The target was dihydrofolate reductase from Pterygota.

Target sequence: MSQVKLNLIAAACDNMGIGVNGALPWRLKKEMAYFTTMTSKVSEPTKVNAVIMGRRTWDCIPDKYRPLQDRVNIVLTHNVDSVKENVPEGVMVFPGLDEAIKYIEGREDIESTWVIGGSSIYRAAMTHPNCGKIYLTEIQKSFDCDTFFPNIDKQQFHLVDEEQIPGEKQVEGNISYYFRVYKKL

Starting nanobody, numbered sequentially along the chain: EVQLVESGGGLVQAGGSLRLSCAASGFNYRIDYMYWYRQAPGKEREWVAAIDITGDEYYADSVKGRFTISRDNSKNTVYLQMNSLKPEDTAVYYCNVKVDDYDDEPERYWGQGTQVTVSS

All structures and binding effects described here came from computation, and none was measured.

## Step 1: Tyr33

The first substitution was asparagine in place of the binder's Tyr33, in CDR1. The tyrosine lay against the target's Ser119, Thr147 and Phe148, with hydrogen bonds to Ser119 and the Phe148 backbone. The change greatly decreased the binder's predicted affinity. No reliable bound structure emerged, and asparagine was probably too short to span the surface that the ring had covered.

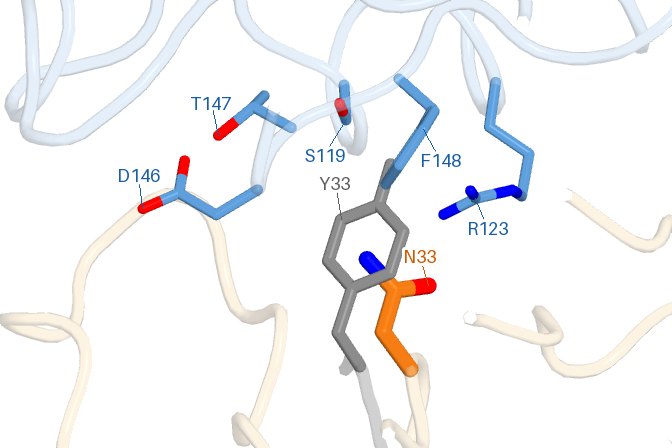
Asparagine (orange) in place of Tyr33 (gray), with target residues in blue, including Ser119, Thr147 and Phe148. Dashes in these pictures mark polar contacts in a single prediction; only those that persist from model to model count as bonds in the text.

## Step 2: Asp101

Leucine was put in place of Asp101, in CDR3. The aspartate touched the target's Gly118 and hydrogen-bonded to Ser119, Ser120 and, backbone to backbone, Arg56. This variant was predicted to come out far behind the working design, still the starting nanobody. Leucine rested only against the target's His78, and the binder's Tyr33 and Lys98 lost touch with Thr147. A small carboxylate suits the exposed backbone amides at the start of a helix, which a hydrocarbon side chain presumably could not satisfy.

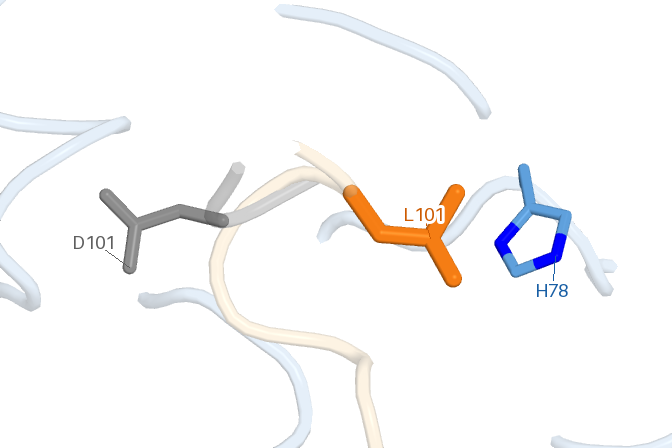
Leucine in place of Asp101 near target His78, with the old binder laid onto the new pose.

## Step 3: Tyr58

Threonine was introduced in place of Tyr58, a CDR2 residue that leaned on the target's Phe148. Against the working design, the variant lost heavily on predicted affinity. It could not be placed on the target with confidence, which suggested that Phe148 needed a broad aromatic partner beyond the reach of threonine.

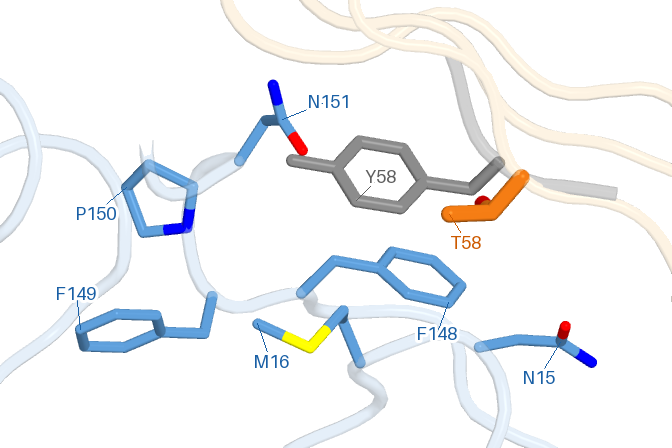
Threonine in place of Tyr58, with target Met16, Phe148 and Phe149 among the residues drawn.

## Step 4: Tyr59

This step put alanine in place of Tyr59, which also lay in CDR2 but only grazed the target's Asn15. Binding was expected to stay about level with the working design, and the substitution was not kept. Alanine made the same marginal contact, so this ring apparently contributed little.

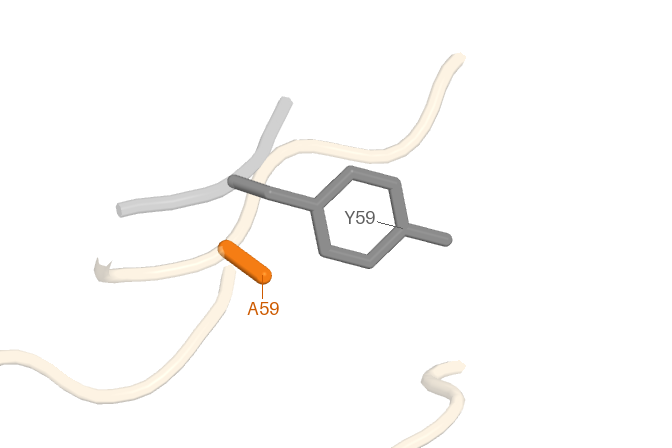
Alanine in place of Tyr59, with no target residue close enough to be drawn.

## Step 5: Asp32

Phenylalanine was tried in place of Asp32, in CDR1, which formed a salt bridge with the target's Arg123. The change left predicted affinity essentially unaltered and was not retained. The ring settled against Ser119, Ser120 and Arg123, while the binder's Thr54 gained a hydrogen bond and its Asp56 a salt bridge to that arginine. These contacts plausibly made up for the lost ion pair.

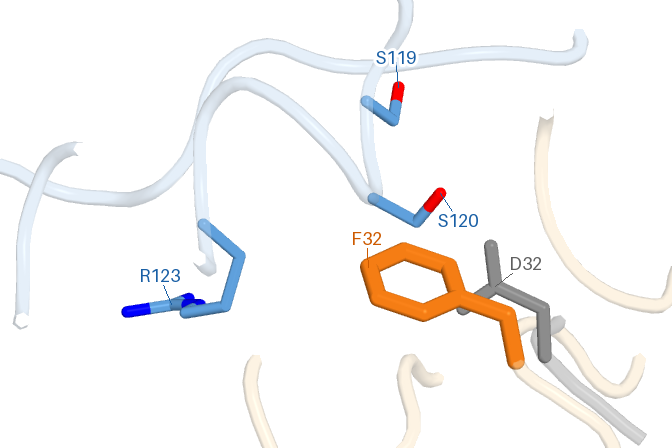
Phenylalanine in place of Asp32, beside target Ser119, Ser120 and Arg123.

## Step 6: Asp52, Tyr58, Tyr59 and Tyr102

Four substitutions came together: glutamate in place of Asp52, threonine in place of Tyr58 and aspartate in place of Tyr59, all in CDR2, and phenylalanine in place of Tyr102, in CDR3. Asp52 formed a salt bridge with the target's Arg123, Tyr58 met Phe148, and Tyr59 brushed Asn15. Tyr102 lay against the target's Leu76, Thr77, His78 and Ile121, with its backbone hydrogen-bonded to Thr77.

The combination was predicted to fall far behind the working design. No dependable complex was obtained. Threonine at position 58 had done as much alone and could account for the result, leaving the other substitutions unjudged.

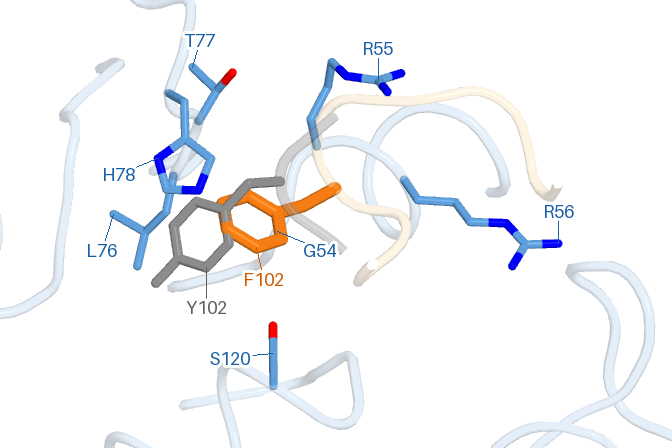
Phenylalanine in place of Tyr102, with nearby target residues including Leu76, Thr77 and His78.

## Step 7: Tyr59

Histidine was next put in place of Tyr59, at the fringe of the target's Asn15. The variant roughly tied with the working design on computed affinity and was set aside. Histidine made no lasting contact with the target. As with alanine, the likely explanation was that this side chain lay outside the functional interface.

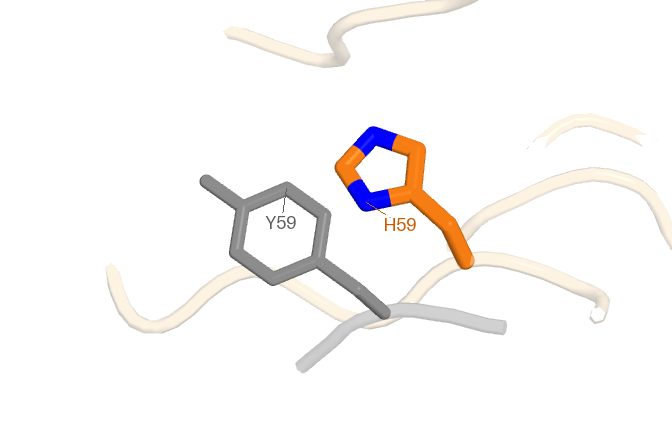
Histidine in place of Tyr59, with no target residue near enough to be shown.

## Step 8: Tyr35

Glutamate was introduced in place of Tyr35, a CDR1 residue that rested on the target's Asp146 and hydrogen-bonded to its backbone. Binding was expected to decrease sharply relative to the working design. The modelling yielded no trustworthy pose. Glutamate removed the ring and a hydrogen-bond donor, and probably brought a repulsive negative charge close to Asp146.

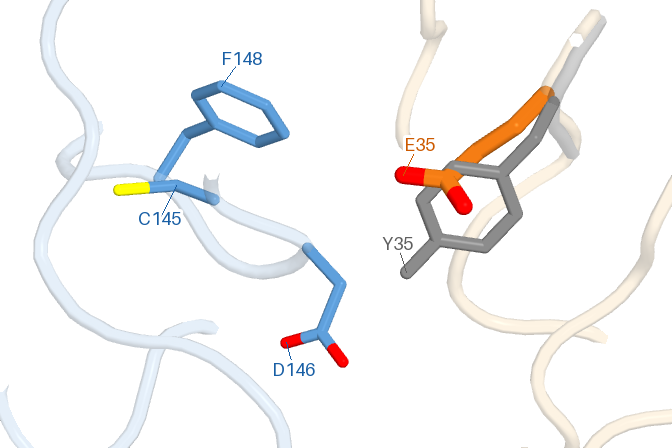
Glutamate in place of Tyr35, laid onto the earlier design's pose beside target Cys145, Asp146 and Phe148.

## Step 9: Tyr35

Histidine was then tried in place of Tyr35, the partner of the target's Asp146. The change decreased predicted affinity, though less severely than glutamate had. Histidine preserved both the packing and the hydrogen bond to the Asp146 backbone, so local contacts did not explain the loss. In CDR3, however, Tyr102 and Asp103 lost hydrogen bonds to the target's Thr77 and His78, respectively. The smaller ring may have altered how the binder was seated.

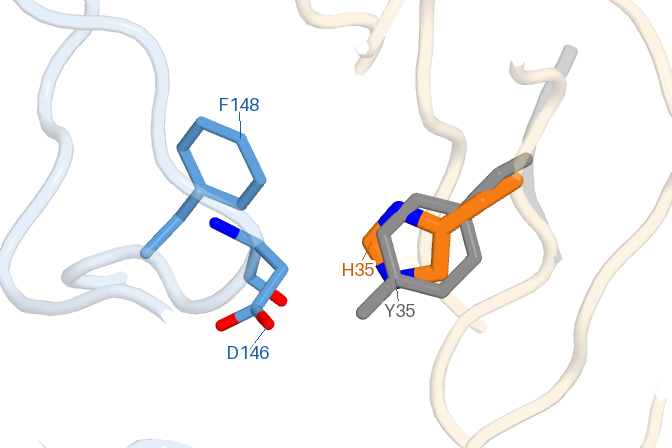
Histidine in place of Tyr35, with target Asp146 and Phe148.

## Step 10: Tyr33, Tyr102, Asp103 and Asp104

This step combined leucine in place of Tyr33 with three CDR3 substitutions: asparagine in place of Tyr102, isoleucine in place of Asp103 and leucine in place of Asp104. Tyr33 spanned the target's Ser119, Thr147 and Phe148, and Tyr102 occupied the patch around Leu76 and Ile121. Asp103 hydrogen-bonded to the target's His78 and Asn79, while Asp104 paired with Arg55 but also lay near the like-charged Asp59.

The variant was predicted to finish well behind the working design. Its bound position could not be established. The loss of Tyr33 was a plausible contributor given step 1, as was the removal of acidic groups near Arg55, but no single substitution could be blamed.

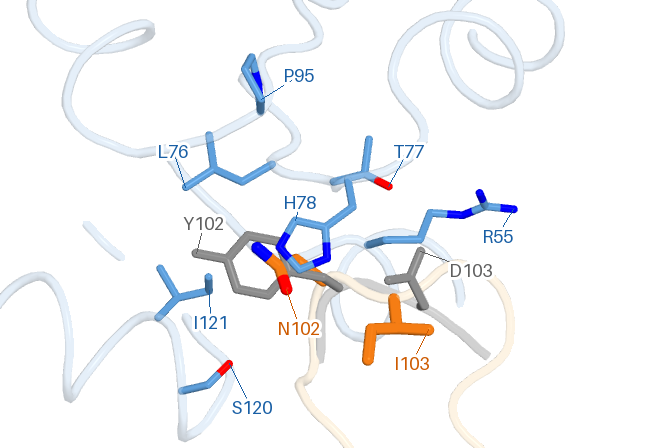
Asparagine in place of Tyr102 and isoleucine in place of Asp103, with target residues including Arg55, Thr77, His78 and Ile121.

## Step 11: Asp101

Tyrosine was put in place of Asp101, which hydrogen-bonded to the target's Arg56, Ser119 and Ser120. Against the working design, it lost by a wide margin on predicted affinity. Like leucine, it lay only against the target's His78. The binder's Tyr102 came away from Thr77, and Asp103 moved onto Thr77 and Arg55. Both results suggested that a bulky, uncharged side chain could not take up the aspartate's site and displaced the loop.

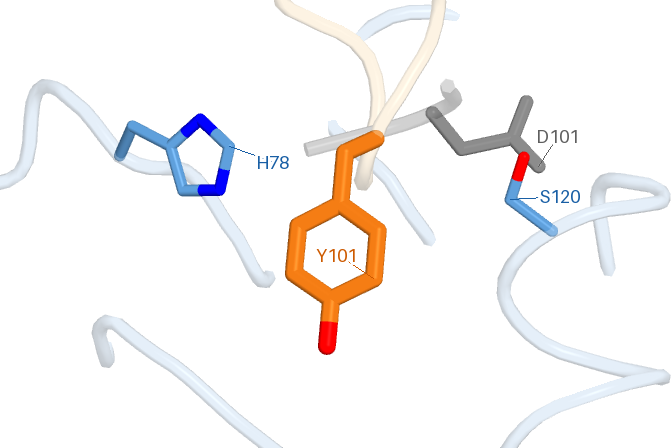
Tyrosine in place of Asp101 near target His78 and Ser120, with the old binder laid onto the new pose.

## Step 12: Tyr102

Isoleucine was introduced in place of Tyr102, which contacted the target's Leu76, Thr77, His78 and Ile121. Binding was expected to increase, and the variant became the working design. Isoleucine stayed against Ile121 and formed a backbone-to-backbone hydrogen bond with the target's Arg56, as the binder's Asp101 gave up its own. Asp103 gained a salt bridge to Arg55 and a hydrogen bond to Thr77, and the framework residue Trp47 reached the target's Asn15. The compact hydrophobic side chain probably let CDR3 settle more favorably while still covering Ile121.

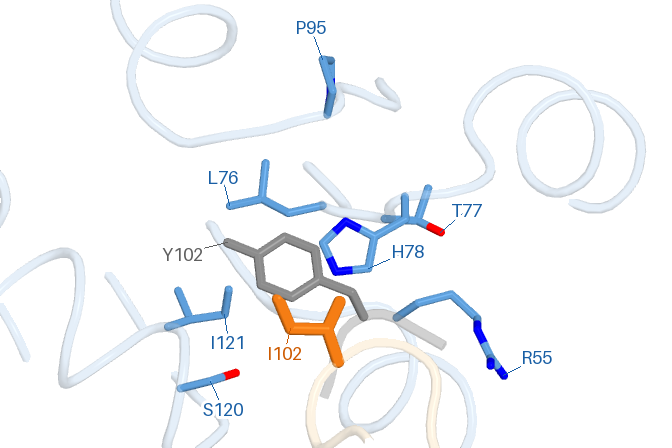
Isoleucine in place of Tyr102, with target residues including Leu76, Thr77, His78 and Ile121.

## Step 13: Asp56

Asparagine was put in place of the binder's Asp56, in CDR2, which touched the target's Asn151 and hydrogen-bonded to its backbone. The change increased predicted affinity and was carried forward. Asparagine kept those interactions, added a hydrogen bond to the Asn151 side chain and reached Pro150. The binder's Thr54 also came to rest on Arg123. An amide can both donate and accept hydrogen bonds, and it likely suited this uncharged loop better than a carboxylate.

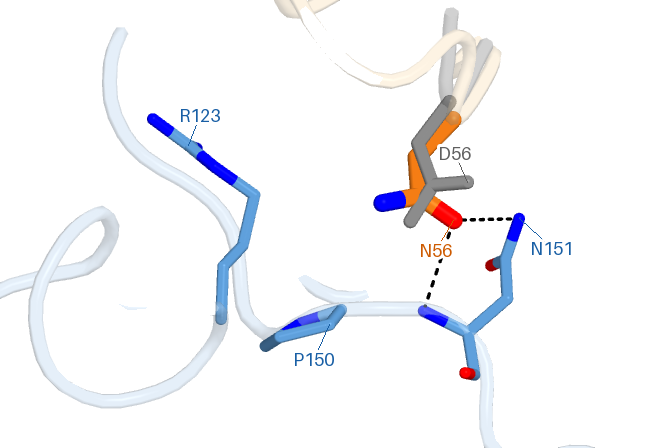
Asparagine in place of Asp56, with target Arg123, Pro150 and Asn151.

## Step 14: Asn28, Tyr29, Glu57 and Lys98

The substitutions here were serine in place of Asn28 and lysine in place of Tyr29 in CDR1, threonine in place of Glu57 in CDR2, and arginine in place of Lys98 in CDR3. Asn28 and Tyr29 had no persistent target contact. Glu57 only skimmed the target's Asn151, and Lys98 by then only skimmed Asp146 and Thr147.

The variant was predicted to come out ahead of the working design, and all four substitutions were kept. Ser28 and Lys29 remained clear of the target. The Thr57 backbone hydrogen-bonded to Asn151, and Arg98 formed a salt bridge with Asp146, despite lying near the target's positively charged Arg56. Ile102 gained contact with Thr77 and His78, whereas Asp101 lost its hydrogen bonds to Ser119 and Ser120, which were therefore apparently dispensable in this setting. The new polar contacts offered a plausible explanation, but no substitution was isolated.

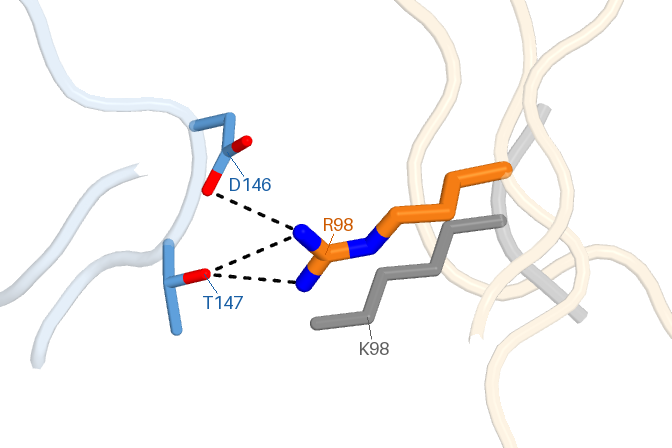
Arginine in place of Lys98, with target Asp146 and Thr147.

## Step 15: Thr54

Alanine was tried in place of the binder's Thr54, which lay in CDR2 against the target's Arg123. The variant approximately tied with the working design on predicted affinity and was not adopted. Alanine hardly reached the arginine, implying that the contact had mattered little, perhaps because the binder's Asp32 and Asp52 already engaged that residue.

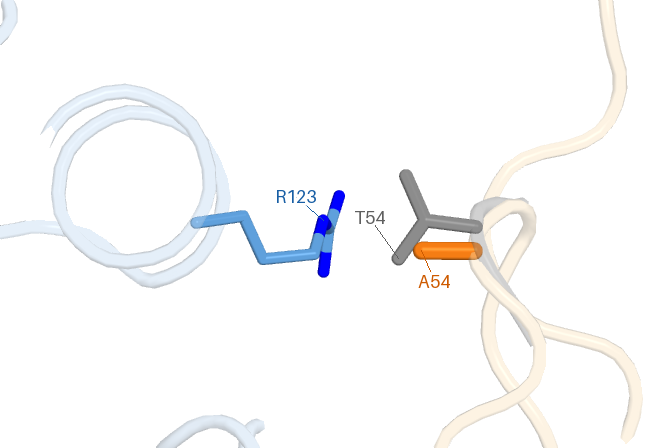
Alanine in place of Thr54, beside target Arg123.

## Step 16: Asp103

Glutamate was put in place of Asp103, in CDR3. The aspartate held the target's Arg55 through a salt bridge and a backbone hydrogen bond, and lay against Thr77 and His78 with hydrogen bonds to both. Binding was expected to decrease relative to the working design, so aspartate was retained. Glutamate kept the backbone bond to Arg55 and still engaged His78, but lost the salt bridge and the Thr77 contacts. The binder's Thr57 also lost its bond to Asn151. With the charge unchanged, the extra methylene probably carried the carboxylate out of position.

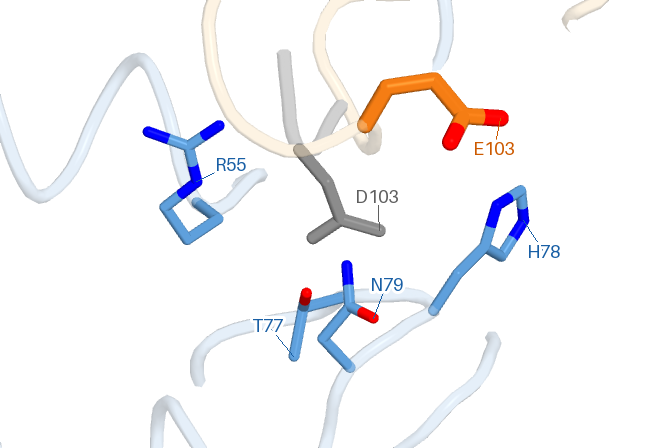
Glutamate in place of Asp103, with target Arg55, Thr77, His78 and Asn79.

## The resulting design

The best design overall was that of step 14, which carried Ser28, Lys29, Asn56, Thr57, Arg98 and Ile102. It was predicted to bind far better than the starting nanobody, and its interface was modelled with confidence.

Final sequence: EVQLVESGGGLVQAGGSLRLSCAASGFSKRIDYMYWYRQAPGKEREWVAAIDITGNTYYADSVKGRFTISRDNSKNTVYLQMNSLKPEDTAVYYCNVRVDDIDDEPERYWGQGTQVTVSS

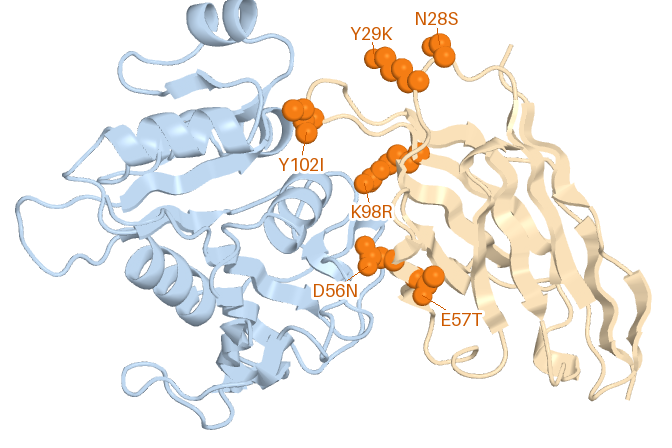
The whole final complex, with the target in pale blue, the binder in pale orange and the side chains that differ from the start as orange spheres.

## What the predictions favored

Along the target's strand from Asp146 to Phe148, the predictions favored tyrosines at binder positions 33, 35 and 58, with Trp47 also meeting Phe148. Smaller replacements for these tyrosines were all unfavorable, and at position 35 an acid was worse than histidine.

In CDR3, they favored a compact hydrophobic isoleucine at position 102, against the target's Leu76 and Ile121, flanked by aspartates at 101 and 103 near Arg55, Arg56 and His78. Bulky uncharged residues at 101 and the longer glutamate at 103 were to be avoided.

At the target's Pro150 and Asn151, a neutral amide was preferred at binder position 56. Thr57 beside Asn151 and Arg98 opposite Asp146 were supported only as part of a group. Asp52 kept its salt bridge to the target's Arg123 but was never varied alone. Binder positions 32, 54 and 59 tolerated the single substitutions tried, with little change in predicted binding.